Student: The target is mannose-6-phosphate isomerase from Enterococcus faecium, possibly just one domain of it: MKARADLRRKPRHVKYFPGCSRELLCRCKYFETERICVNKGFSFSVLESSFQVLMCTEGIGGIETPTLTKVLRFNKGDTIFIPAGMGRCHIIGDATLLKIRC

The starting binder is a nanobody: QVQLQESGGGLVQAGGSLRLSCAASGSILDRMLFGWYRQAPGKQRELVAHSRLIRTFNYADSVKGRFTISRDNAKNTVYLQMNSLKPEDTAVYYCNAEVFLSKTSVHEYWGQGTQVTVSS

Where do they meet?

Tutor: Every structure and binding effect here is a computed estimate, and none is measured. Numbering runs sequentially along each chain, without an antibody scheme.

The site is a set of strands and adjoining loops. In the binder's CDR1, D30 and R31 form salt bridges with target K40 and D94, while L33 rests on target V71 and I92. In CDR2, R52, L53 and I54 gather around target E64. In CDR3, E98 pairs with target R73, K103 pairs with target D94, and F100 and V106 cover target I60.

Student: If K103Y were made, would you call the mutant a stronger or weaker binder?

Tutor: Much weaker, by prediction. K103 lies along target E58 and G59, bridges to D94 and shares a backbone hydrogen bond with I60. The tyrosine mutant cannot be placed reliably, perhaps because this acidic patch needs a flexible, positive side chain.

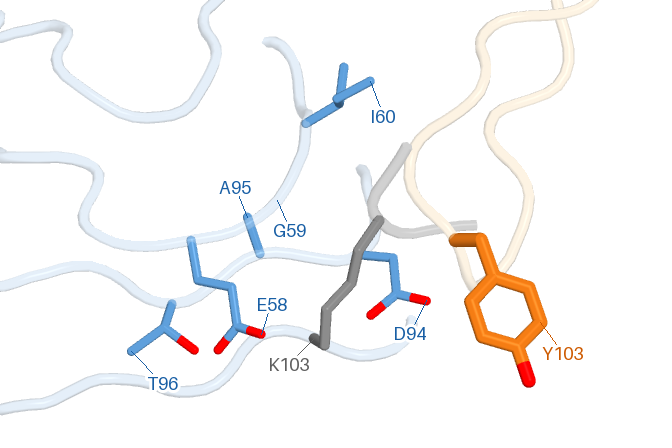
K103Y laid onto the parent's pose, with the old side chain gray, the new one orange and target residues, including E58, I60 and D94, blue. The close-ups each come from a single predicted structure, whose polar contacts are dashed; the text goes by what most predictions agree on, which may be fewer bonds.

Student: Tell me whether the R52K mutant gains or loses affinity.

Tutor: It is predicted to lose a great deal. R52 forms a salt bridge with target E64 and hydrogen bonds to the backbone of T65 and L68. With lysine, no dependable binding arrangement emerges. The charge is retained, so arginine's reach and spread of hydrogen bond donors may matter.

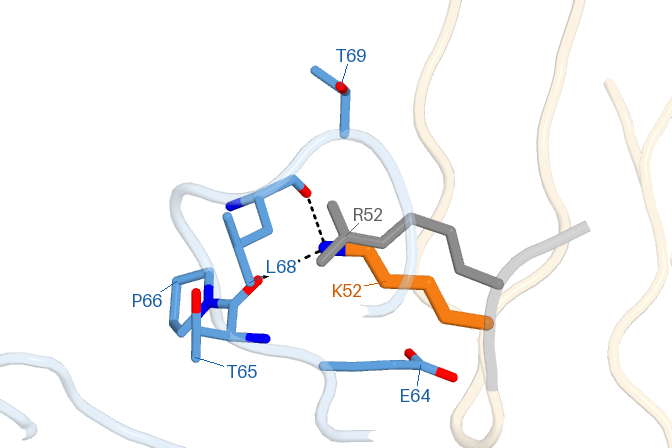
R52K beside target E64, T65 and L68.

Student: Is S102T, in CDR3, a neutral change as far as binding goes?

Tutor: No, it's predicted to be very detrimental. S102 only grazes target I60 and D94, yet an added methyl group leaves the binder's placement uncertain. The contacts don't explain so large a loss.

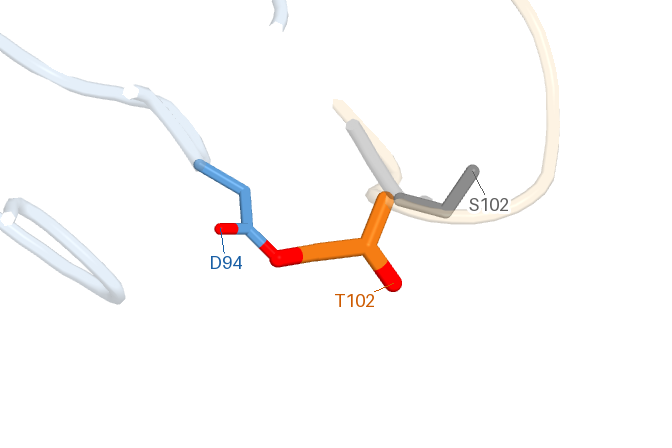
S102T near target D94.

Student: What's the likely effect of D30G?

Tutor: Likely a gain in binding, and this mutant becomes the parent sequence. The salt bridge to target K40 disappears, and glycine just brushes K40 and I92. Its backbone freedom may suit CDR1, or the bridge may not repay the cost of stripping water from aspartate.

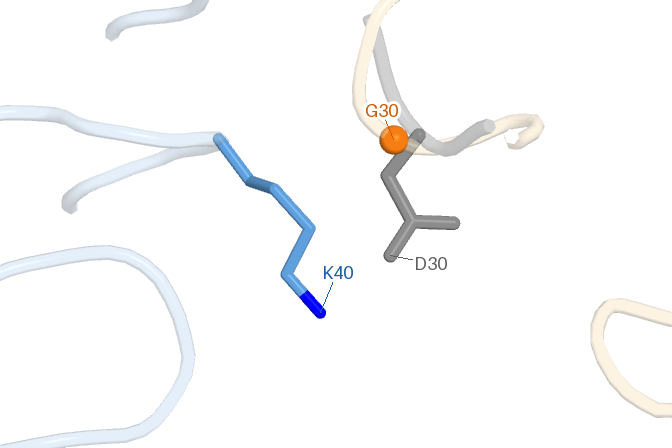
D30G next to target K40.

Student: With G30 in place, does binding rise after R52K?

Tutor: No, predicted binding falls steeply again. Arginine still holds target E64 and the backbone of T65 and L68 in this parent, whereas the lysine mutant has no trustworthy fit.

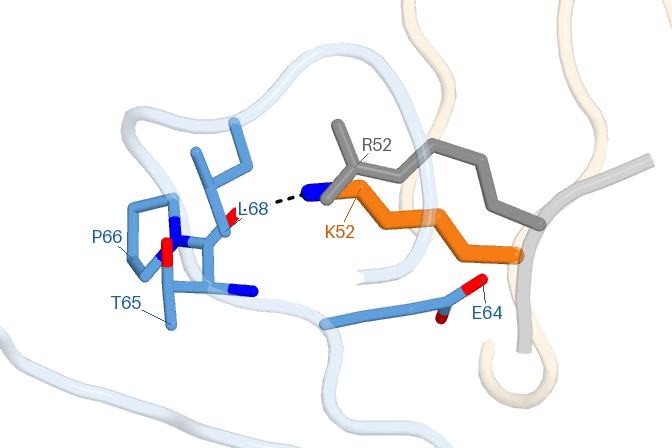
R52K with target E64, T65, P66 and L68.

Student: Would R31L make a stronger or weaker binder?

Tutor: A far weaker one is expected. R31 hydrogen bonds to the backbone of target N39 and pairs with D94. Leucine's side chain can do neither, which plausibly explains why no convincing complex appears.

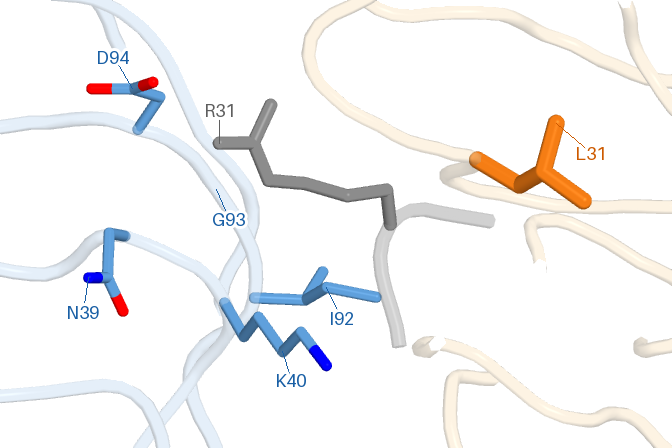
R31L among target N39, K40 and D94.

Student: Does the L53S mutant gain or lose affinity?

Tutor: It loses heavily in the prediction. L53 nestles against target E64, H90 and I92, with its backbone hydrogen bonded to E64. Serine could in principle keep that bond, but the mutant's position is unresolved. A small polar side chain probably leaves too much of this surface uncovered.

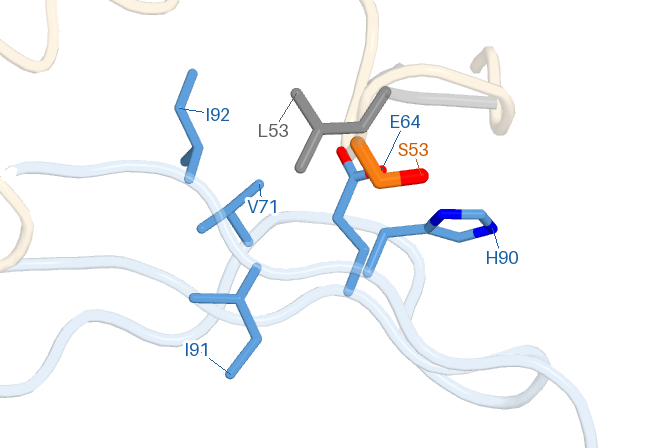
L53S laid onto the parent's pose, near target E64, H90 and I92.

Student: Is S102R neutral for binding?

Tutor: No, the computed effect is severely detrimental. Serine makes only faint contact with target D94. Arginine might seem a natural partner for that acid, but it yields no reliable complex. Since threonine also fares badly, the loop may need a small residue here.

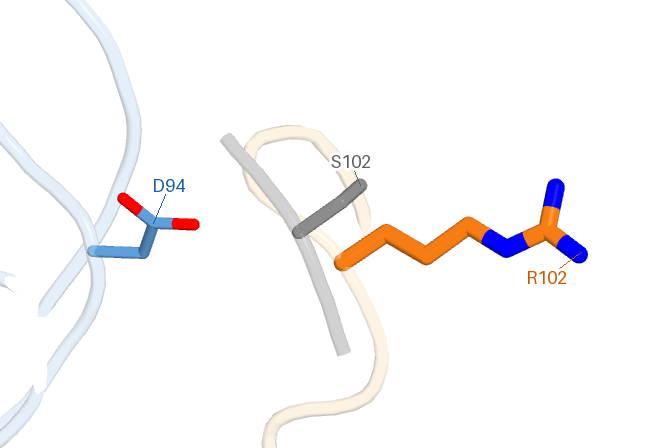
S102R beside target D94.

Student: What's the likely effect of E98L?

Tutor: Likely a large loss in binding. E98 forms a salt bridge with target R73, and with leucine the binder has no well-defined placement. Presumably R73 needs a countercharge when the binder covers it.

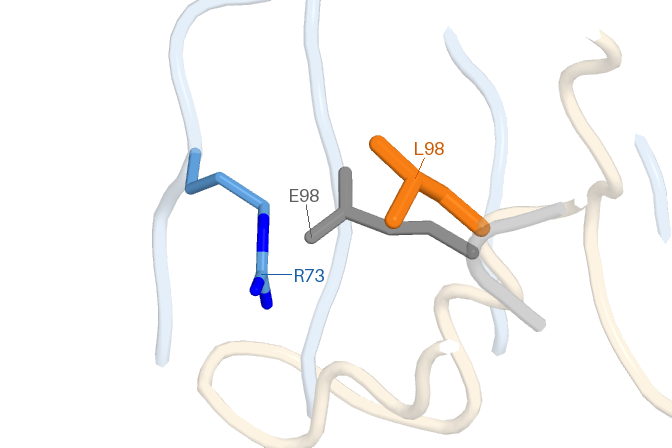
E98L laid onto the parent's pose, facing target R73.

Student: Determine whether binding rises after L53I.

Tutor: Yes, it is predicted to rise, so the parent sequence now carries D30G and L53I. Isoleucine keeps the backbone bond to target E64 and the contact with H90, but gives up leucine's packing against E64 and I92.

Its neighbours also shift. Binder I54 gains contact with target P66 and R88, while binder R52 loses its salt bridge to target E64 and gains a hydrogen bond to the backbone of T69. Isoleucine branches close to the backbone and favors an extended conformation, which may seat the whole loop better.

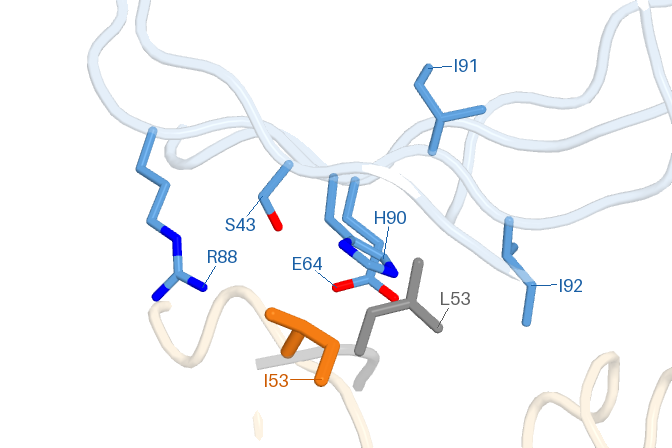
L53I among target E64, R88, H90 and I92.

Student: On this parent, would you call S102R stronger or weaker?

Tutor: Far weaker again, as modelled. Serine still only skims target D94, and the arginine mutant again lacks a credible fit. That light contact offers no clear explanation.

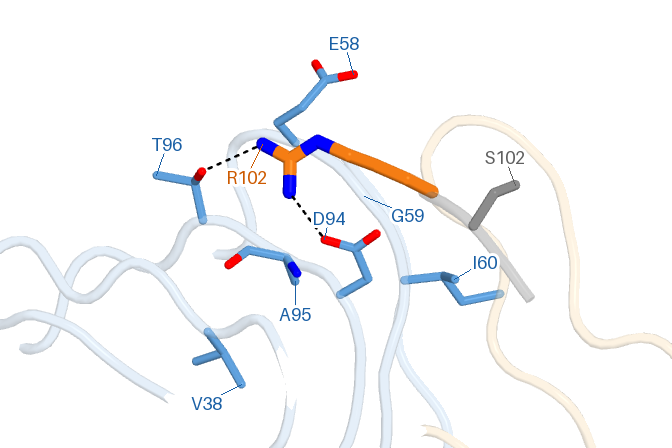
S102R with target E58, I60 and D94.

Student: And does R31L gain or lose affinity now?

Tutor: Its expected affinity drops sharply. The parent retains arginine's links to target N39 and D94, and without them the binder cannot be located with any certainty. The adjusted CDR2 apparently cannot compensate.

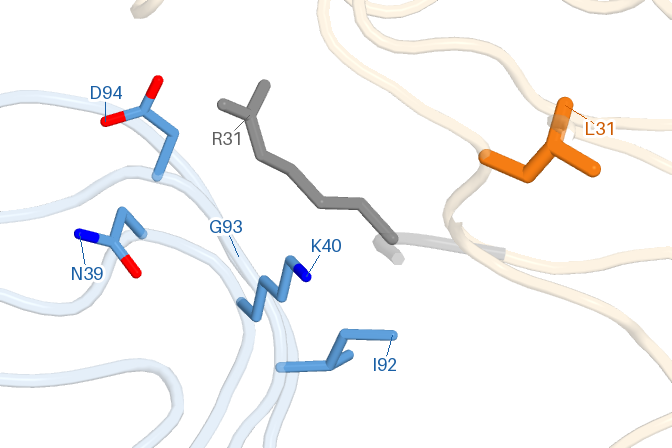
R31L near target N39, G93 and D94.

Student: Is R52N a neutral change?

Tutor: No, it's predicted to be detrimental. Arginine lies against target E64 and hydrogen bonds to the backbone of T69. The shorter asparagine touches E64 and V71 but lacks that bond. Binder I53 gains contact with target E64, V71 and I91, while binder I54 loses target E64, P66 and R88, which seems a poor exchange.

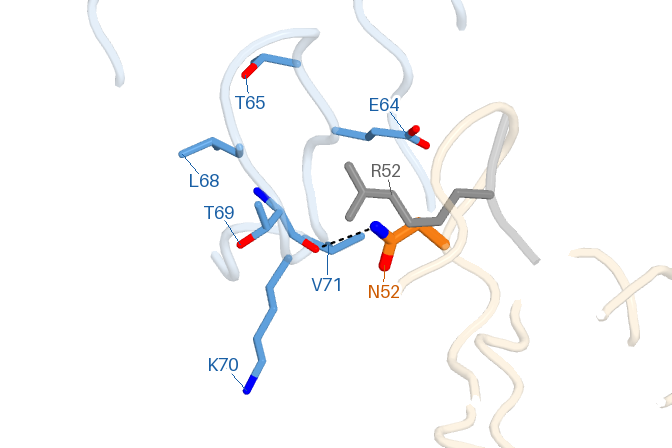
R52N beside target E64, T69 and V71.

Student: What's the likely effect of restoring aspartate with G30D?

Tutor: Likely a loss in binding. Glycine's glancing contact gives way to a salt bridge with target K40. Binder R52 regains its links to target E64 and T65, and binder H50 meets target K70. However, the hydrogen bonds from binder R52 and T56 to the target backbone at T69 and P66 vanish, as does the contact of binder F57 with target T67. The fit along that target loop may be worth more than the added salt bridges.

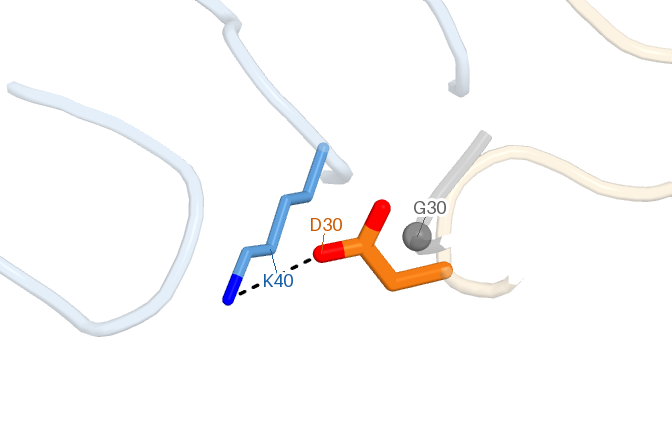
G30D facing target K40.

Student: Does binding rise after R52K, now that I53 is its neighbour?

Tutor: No, computed binding falls, though this time the complex is interpretable. Lysine contacts target E64 and T69, and hydrogen bonds to the backbone of L68 instead of T69. Binder I53 picks up target I63, E64 and V71, but binder I54 loses target E64, P66 and R88, just as with asparagine. That suggests arginine helps position the rest of CDR2.

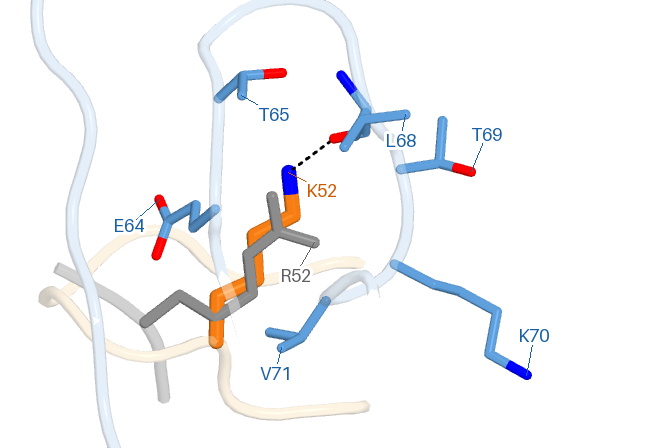
R52K among target E64, L68, T69 and V71.

Student: If I54M were made, would the binder be stronger or weaker?

Tutor: Much weaker, according to the prediction. I54 makes a backbone hydrogen bond to target E64 and fits against E64, T65, P66, R88, C89 and H90. Methionine is also hydrophobic, yet gives no settled arrangement. Its longer, more flexible chain may be a poor substitute for a compact, branched one.

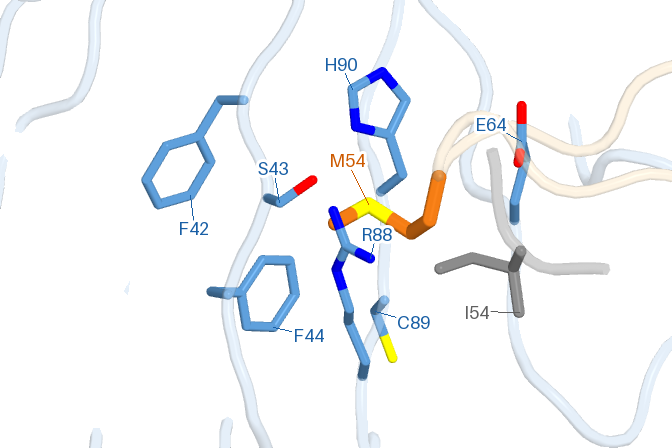
I54M laid onto the parent's pose, near target E64, R88 and H90.

Student: Tell me whether I53V gains or loses affinity.

Tutor: Neither; predicted affinity is about the same, and the parent keeps I53. Valine preserves both the backbone bond to target E64 and the contact with H90. It branches as isoleucine does, so that shape appears to matter more than the extra carbon.

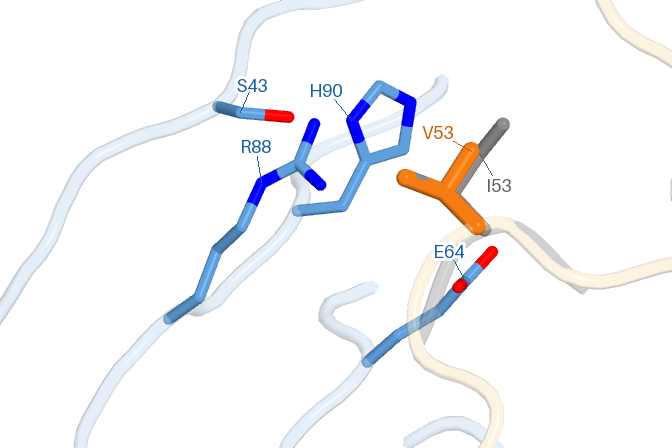
I53V beside target E64 and H90.

Student: Which design comes out best overall?

Tutor: The one with D30G and L53I. It is predicted to bind far better than the start, with moderate confidence in its modelled interface. Its sequence is: QVQLQESGGGLVQAGGSLRLSCAASGSILGRMLFGWYRQAPGKQRELVAHSRIIRTFNYADSVKGRFTISRDNAKNTVYLQMNSLKPEDTAVYYCNAEVFLSKTSVHEYWGQGTQVTVSS

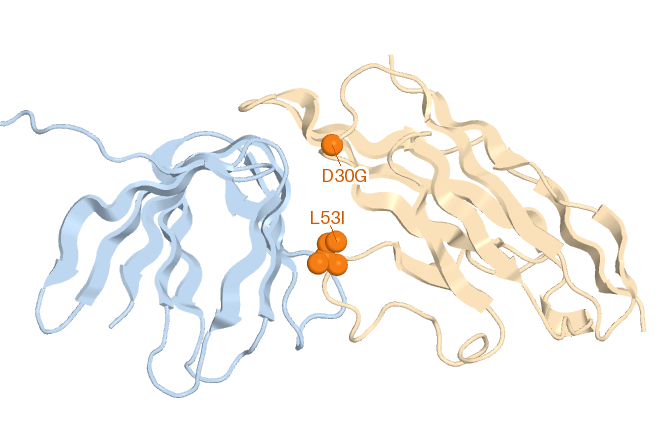
The whole final complex, with the target pale blue, the binder pale orange and the changes D30G and L53I as orange spheres.

Student: So what does this target want from a binder?

Tutor: The predictions favor charged partners for target D94 and R73, supplied by binder R31, K103 and E98. In CDR2, they favor arginine at 52 to reach the target's loop backbone, isoleucine or valine at 53 against target H90, and isoleucine at 54, with the backbones of 53 and 54 bonded to target E64. Glycine is preferred to aspartate at binder position 30, and serine to threonine or arginine at 102.

Binder L33, F100 and V106 cover the hydrophobic target residues V71, I92 and I60, and binder T56 and F57 line the target loop from P66 to T69, though no mutant tests these positions.

The predictions argue against swapping the charged anchors for leucine or tyrosine, putting serine at 53, or assuming that R52K and I54M are safe because they look conservative. They also caution against adding a salt bridge at 30 at the expense of the fit in CDR2.